# Shaping a nanobody against a DUF1811 family protein

Our target was a DUF1811 family protein from Salibacterium salarium, possibly a single domain of it: MKKKYSEMTEHELWEEIAYLNEKSKKAEQLGMVSEFAVYEQKRVMAEAYMLNPDDFMAGQRYSIKQEAGTFFVKYYNGIFAWGFREQSDKLEALPISLLETIRPSSI

Our starting binder was a nanobody of 113 residues: QVQLVESGGGLVQPGRSLRLSCAASGYISSNTFMAWYRQAPGKQRELVASIFDGAFALYADSVKGRFTISRDNGKNTVYLQMNSLKPEDTAVYYCNVDDNDYWGQGTQVTVSS

The predicted pose of the binder on its target:
């Protein structure tokens, strides 16, 4: 049976992420849309388990990786941030690996 | 090993809805990827939707806004709610857990006038 990401050590997760990056690149090069999407979803989840949820704060707004806009976090449940995208009242969950600290504009 | 059985397919007119079910014979724990794929005659099997742990879902572009994947943890069941069905959605639909290599018989969805 495949070991779950929640049960992997940091080293095992790092090896999984490296594997998924390689498979994702190959799938993209070959135009394999379904496979690419799955490998990227798995990579995002494996990366979330590499992070410490305690490094994130509820009530904060974060940028979302690889897309425009921000995400306002209402609360955390494990490696998931629950909150709202800009101009949305739909409660959604994003893995914490997709959140980035908003950089202050200019010095 | 978890056994998966797809159901809920049928013949429907364009614009109508169907709800597919994937019943598991055993417990499906948290931290699990669950997905729906489909295959039309003469075409490759393609991802329709995938969800991790009941929360983080992705969808193929062709079904975004029309289809919803969900998981009922209490019944070991994964659903695919299919709204606004189009003839292009005609296919055999399969569910999968943790991207394993086993594929059941699936459930046929036919969208036709």
């Amino acid at each position: 049976m495949k070991k779950k990401y929640s049960e992997m050590t940091e080293h095992e997760l790092w090896e999984e992420i490296a594997y998924l990056n390689e498979k994702s690149k190959k799938a993209e090069q070959l135009g394999m849309v379904s496979e690419f999407a799955v490998y990227e979803q798995k990579r995002v989840m494996a990366e979330a388990y590499m992070l410490n949820p305690d490094d994130f704060m509820a009530g904060q707004r974060y940028s979302i990786k690889q897309e425009a806009g921000t995400f306002f976090v209402k609360y955390y449940n494990g490696i998931f941030a629950w909150g709202f995208r800009e101009q949305s009242d739909k409660l959604e969950a994003l893995p914490i690996s997709l959140l980035e600290t908003i950089r202050p504009s200019s010095i | 090993q978890v056994q998966l059985v797809e159901s809920g397919g049928g013949l429907v007119q364009p614009g109508r809805s169907l709800r597919l079910s994937c019943a598991a014979s055993g417990y499906i724990s948290s931290n699990t990827f669950m997905a729906w794929y489909r295959q039309a005659p003469g075409k490759q099997r393609e991802l329709v939707a995938s969800i991790f742990d009941g929360a983080f879902a992705l969808y193929a572009d062709s079904v975004k806004g029309r289809f919803t994947i969900s998981r009922d943890n209490g019944k070991n069941t994964v659903y695919l709610q299919m709204n606004s069905l189009k003839p292009e959605d005609t296919a055999v639909y399969y569910c999968n857990v943790d991207d394993n290599d086993y594929w059941g018989q699936g459930t046929q969805v036919t969208v036709s006038s």

Every structure and binding effect you will meet here was computed, and none was measured. Numbering runs sequentially along each chain, without an antibody scheme.

Let's begin with the site. The binder lay across a helical face bearing the target's S34, A37, V38, Q41, K42, V44, M45 and Y49. Its CDR2 reached over to the target's strand residues F80 and P95, while CDR1 met the N-terminal K4, Y5 and S6. A script chose the substitutions, and each candidate was built on the current lead and compared with it.

## Candidate 1: F33W

The binder's F33, in CDR1, rested against target Y5, Q41, K42 and M45. With tryptophan there, computed binding went down, and the starting design remained the lead. W33 missed Y5, and the binder's S50 and F56 lost their backbone hydrogen bonds to target Q41. The larger ring probably disturbed the fit.

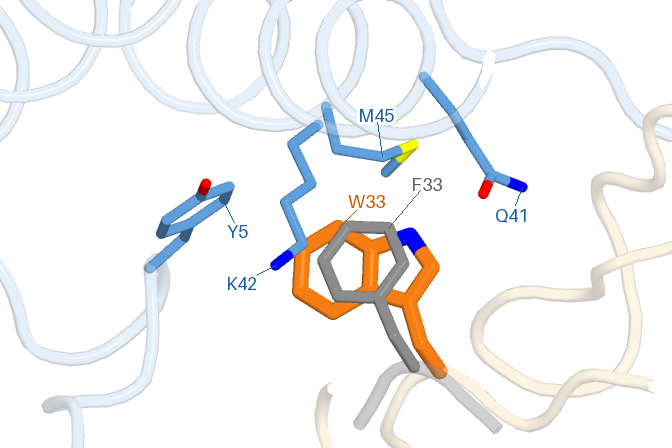
F33W near target Y5, Q41, K42 and M45, with the old side chain gray, the new one orange and target residues blue. Throughout, dashed lines are the polar contacts of just the one model drawn; some don't hold up in repeat predictions, and the text doesn't count them.

## Candidate 2: F52L and F56N

Now consider CDR2, where F52 touched target M45, Y49 and F80, and F56 touched Q41, V44, M45, F80, P95 and L98. Changing them to leucine and asparagine sent computed binding far down. No reliable pose emerged. Stripping both rings from a largely hydrophobic patch was a plausible cause, though we cannot divide the blame.

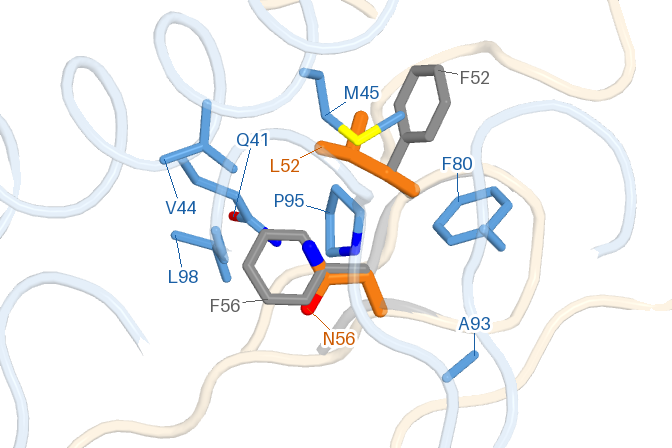
F52L and F56N near target V44, M45, F80 and P95.

## Candidate 3: L58H

The binder's L58, also in CDR2, lay against target A37 and Q41. Histidine left computed binding about level, so the lead stood. H58 kept only the A37 contact, suggesting a fairly forgiving position.

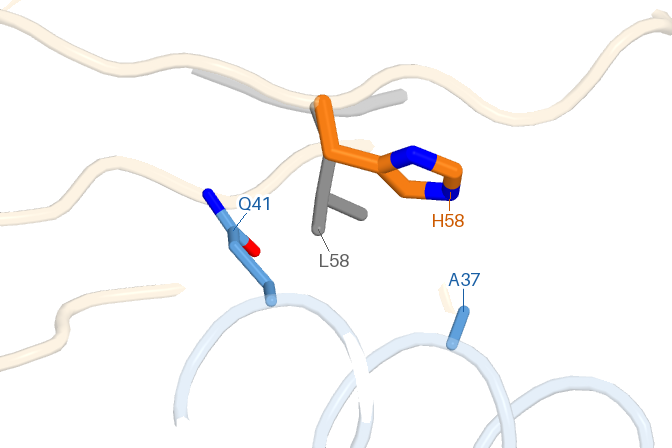
L58H beside target A37 and Q41.

## Candidate 4: S50E

In CDR2, S50 made both side-chain and backbone hydrogen bonds with target Q41. When it became glutamate, computed binding dropped sharply. E50 still touched Q41, but the bonds were gone, and framework residue L47 lost its packing against target S34. A long, charged side chain probably could not fit where the small hydroxyl had.

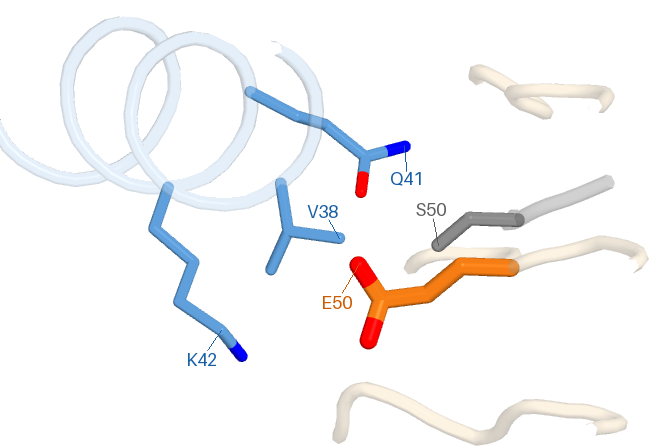
S50E with target V38, Q41 and K42.

## Candidate 5: D99W

Over in CDR3, D99 formed a salt bridge with target K42. Computed binding hardly moved with tryptophan in its place, and the lead was unchanged. W99 leaned on target V38 and K42, perhaps offsetting the missing bridge and contacts lost elsewhere.

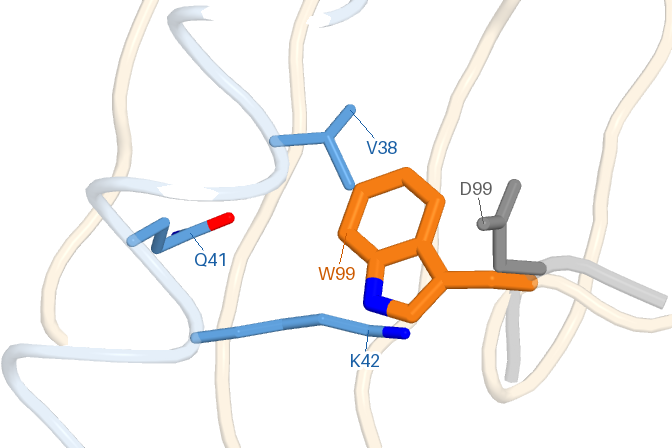
D99W near target V38, Q41 and K42.

## Candidate 6: F52I and F56R

Here the binder's F52 and F56, which together covered the target patch around M45 and F80, became isoleucine and arginine. Computed binding went down steeply, and the complex could not be placed with confidence. Arginine's charge would seem ill suited to that greasy surface, but neither substitution was isolated.

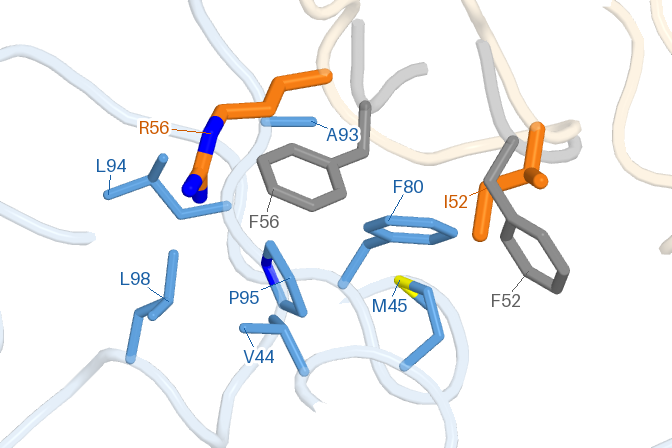
F52I and F56R laid onto the earlier design's pose, near target M45, F80, P95 and L98.

## Candidate 7: N31D

The binder's N31, in CDR1, touched target K4 and hydrogen-bonded to S6 and Y49. Aspartate brought computed binding up, making this the current lead. D31 kept the K4 contact and S6 bond but lost the Y49 bond, while the binder's D53 gained contact with target F80. Negative charge probably suited the lysine-rich N-terminus, although no salt bridge appeared in this model.

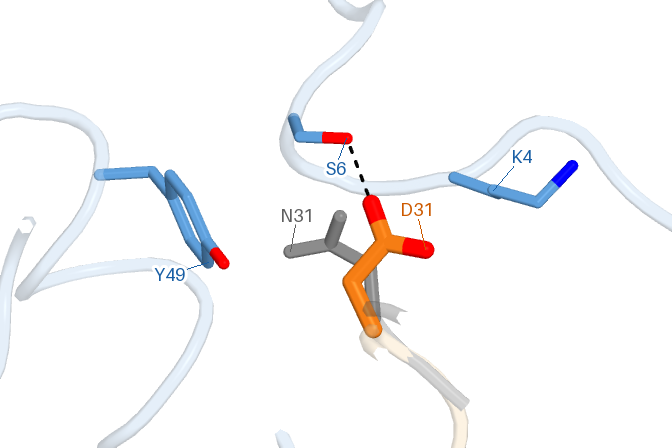
N31D among target K4, S6 and Y49.

## Candidate 8: F33M

In the new lead, F33 sat against target Q41, K42 and M45. Down went computed binding with methionine, so F33 stayed. M33 reached only V38, and the binder's F52 came away from target Y49 and F80. A flexible chain apparently could not replace the flat ring.

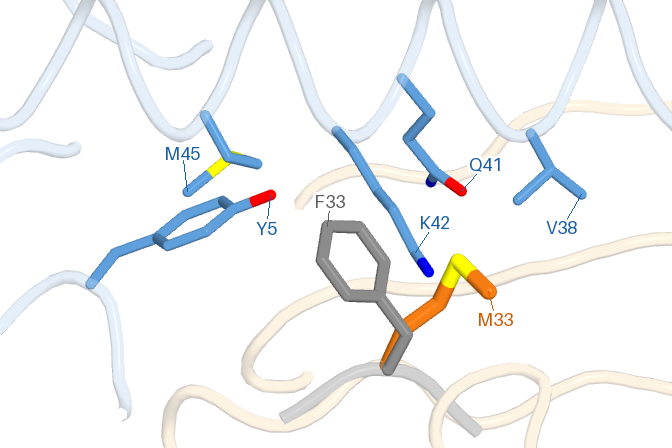
F33M near target V38, Q41, K42 and M45.

## Candidate 9: F56Y and L58Y

The binder's F56 filled the patch around target V44, M45 and P95, with L58 nearby on A37 and Q41. Making both tyrosine gave much the same computed binding, and neither was kept. Y56 lost Q41 but retained the hydrophobic partners, and Y58 matched leucine's contacts. Keeping a ring at 56 may explain the tolerance.

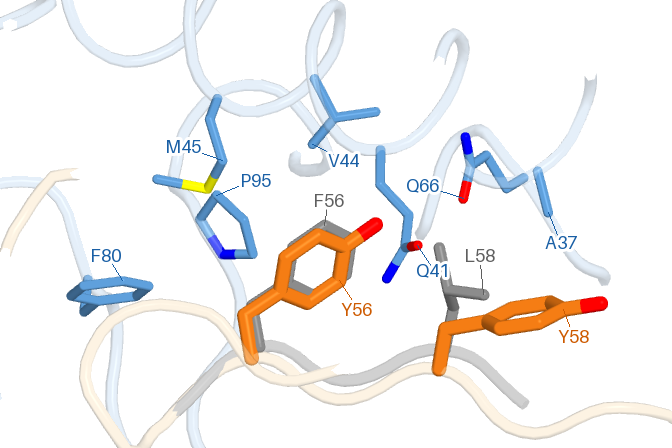
F56Y and L58Y near target A37, Q41, M45 and P95.

## Candidate 10: S29W

Back in CDR1, S29 touched just the target's K4. Computed binding went up with tryptophan, and W29 joined D31 in the current lead. The new ring spread along target M1, K2, K3 and K4. The binder's D31 now formed a salt bridge with K4, and its D98 bonded to the backbone of M1. Lysines have long hydrocarbon stems, which likely gave the broad ring a surface to lie on.

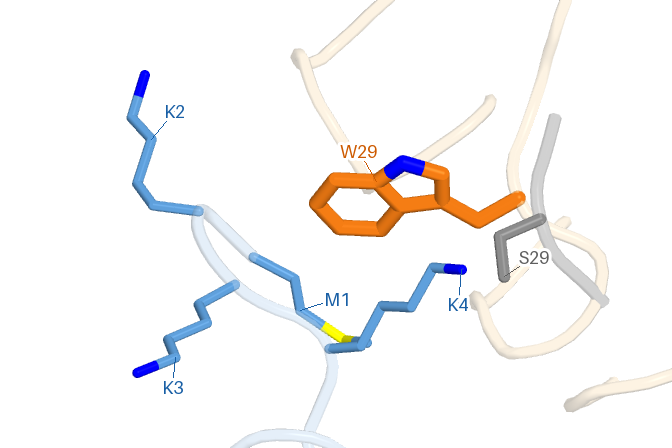
S29W alongside target M1, K2, K3 and K4.

## Candidate 11: F56I

The binder's F56 spanned from target Q41, V44 and M45 to F80, P95 and L98. Isoleucine caused a large fall in computed binding, and was dropped. I56 touched F80, A93, L94 and P95, leaving the helical face behind. Hydrophobicity alone was evidently insufficient, and the position seemed to need a ring's reach.

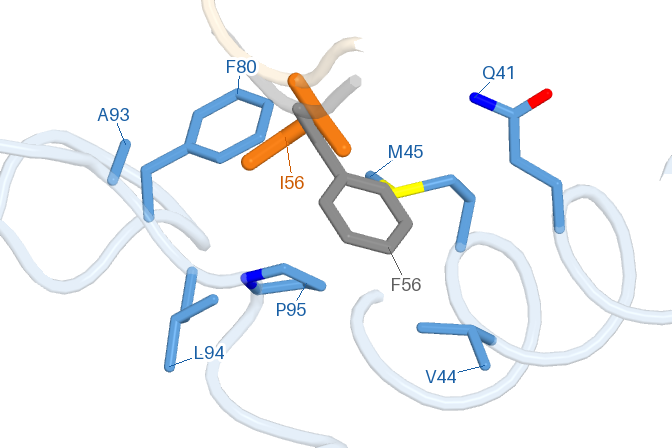
F56I near target V44, M45, F80, L94 and P95.

## Candidate 12: F52Y

The binder's F52 nestled against target M45, Y49 and F80. Adding a hydroxyl left computed binding essentially unchanged, so phenylalanine remained. Y52 kept those partners and hydrogen-bonded to Y49, but the binder's W29 slipped off target K3 and K4. Gains and losses may have cancelled.

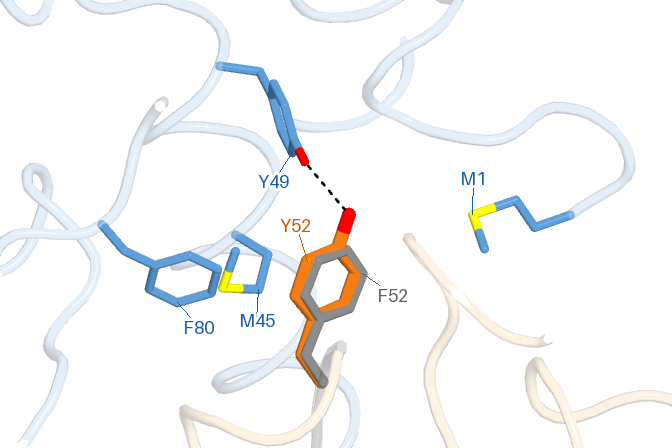
F52Y with target M45, Y49 and F80.

## Candidate 13: W29Y

The binder's W29 covered target M1 through K4. With tyrosine instead, computed binding went down, and the lead kept its tryptophan. Y29 reached only K4, as serine had, and the binder's D98 lost its bond to target M1. The breadth of the double ring probably mattered.

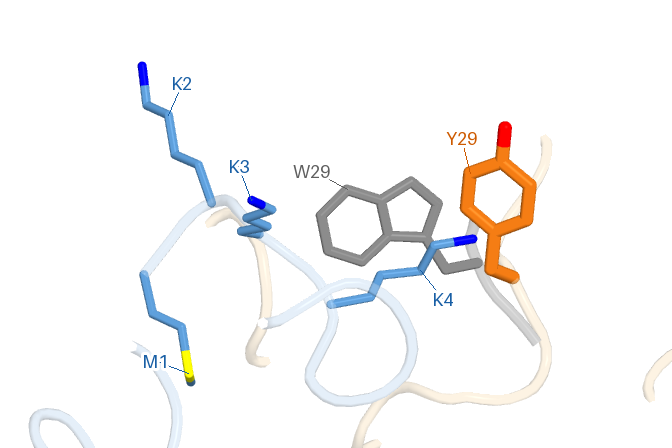
W29Y beside target M1, K2, K3 and K4.

## Candidate 14: D99V

By now the binder's D99 only grazed target M1 and K2. Valine made no real difference to computed binding, and was not adopted. V99 touched M1 and K4, while the binder's D31 lost its salt bridge to K4 and bonded to target Y49. Position 99 again looked permissive.

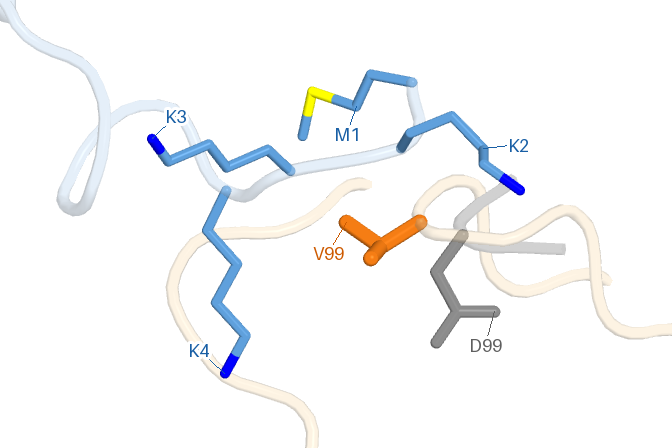
D99V near target M1, K2 and K4.

## Candidate 15: F33I

In this lead, F33 touched target M1, Y5, Q41, K42 and M45. Computed binding declined with isoleucine, leaving the lead in place. I33 held only Q41 and K42, and the binder's F52 and F56 both lost target F80. The branched side chain likely filled too little of the space.

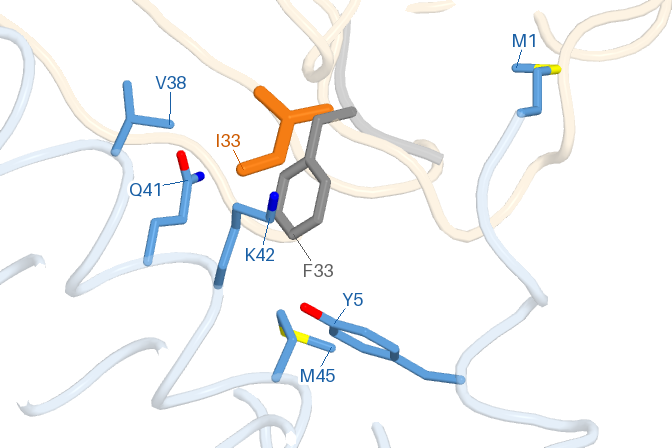
F33I near target Y5, Q41, K42 and M45.

## Candidate 16: F33L

What about leucine for the same F33, between the target's N-terminus and the face bearing M45? Computed binding went down, and F33 was retained. L33 touched only target Q41, and the binder's D31 lost its salt bridge to K4. Moving the branch point apparently did not make up for the missing ring.

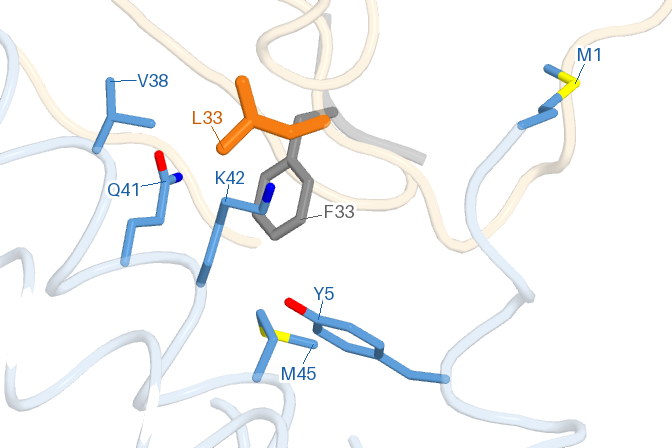
F33L near target Y5, Q41, K42 and M45.

## Candidate 17: F33W

Tryptophan was also tried with W29 and D31 present, where F33's partners included target M1, Y5 and K42. The result was lower computed binding and no change of lead. W33 kept only Q41 and M45, and the binder's S50 lost its backbone bond to Q41. Taken together, these variants suggested a space matched to phenylalanine in size and shape.

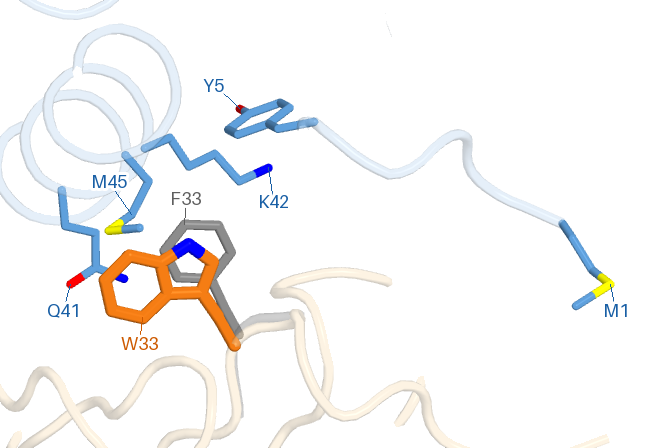
F33W with target M1, Y5, Q41, K42 and M45.

## Candidate 18: D31E and F56W

The binder's D31 formed a salt bridge with target K4 and a hydrogen bond with S6, while F56 spanned the patch from Q41 to L98. With glutamate and tryptophan respectively, computed binding went up, and both were kept. E31 retained only the S6 bond. W56 added target L94 but gave up F80 and the backbone bond to Q41, while the binder's D53 picked up F80. The larger ring may have filled the patch better, but the contacts do not settle this, and neither substitution was tested alone.

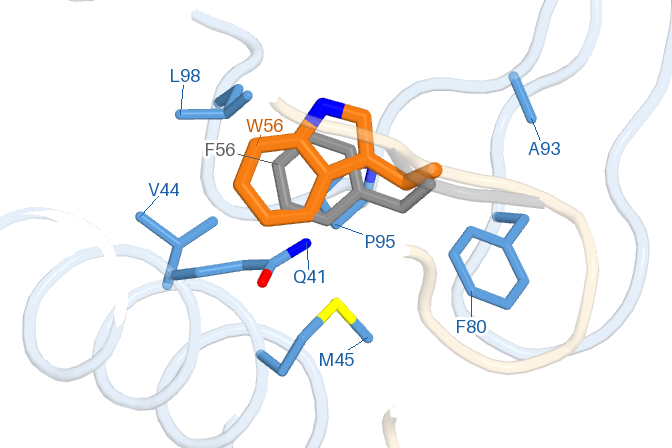
F56W near target Q41, V44, M45, P95 and L98.

## The resulting design

That candidate was the best overall, carrying S29W, N31E (by way of aspartate) and F56W. Its computed binding was far above the starting design's, and its interface was predicted with confidence.

Here is its sequence: QVQLVESGGGLVQPGRSLRLSCAASGYIWSETFMAWYRQAPGKQRELVASIFDGAWALYADSVKGRFTISRDNGKNTVYLQMNSLKPEDTAVYYCNVDDNDYWGQGTQVTVSS

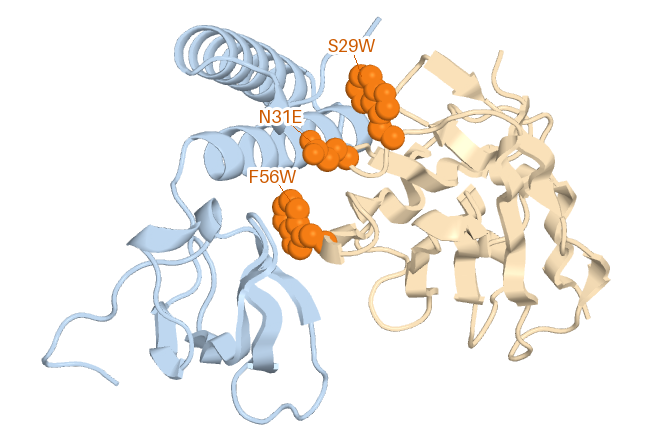
The whole final complex, with the target pale blue, the binder pale orange and side chains that differ from the start as orange spheres.

## What this target wants from a binder

The predictions favor an aromatic core around the target's Q41 and M45. At binder position 33 they favor phenylalanine, since tryptophan, methionine, isoleucine and leucine all lowered computed binding. Position 52 accepted phenylalanine or tyrosine against target M45, Y49 and F80. Position 56 appeared to need a ring reaching from target V44 and M45 to P95 and L98, with tryptophan in the best design.

Around that core, the models favor a small serine at binder position 50 to bond with target Q41, a broad tryptophan at 29 along the N-terminal lysines, and an acidic residue at 31 bonding to target S6. Binder positions 58 and 99 tolerated the substitutions tried, without predicted gain.

The predictions argue against glutamate at 50, shrinking the ring at 29, isoleucine at 56, and removing the rings at 52 and 56 together.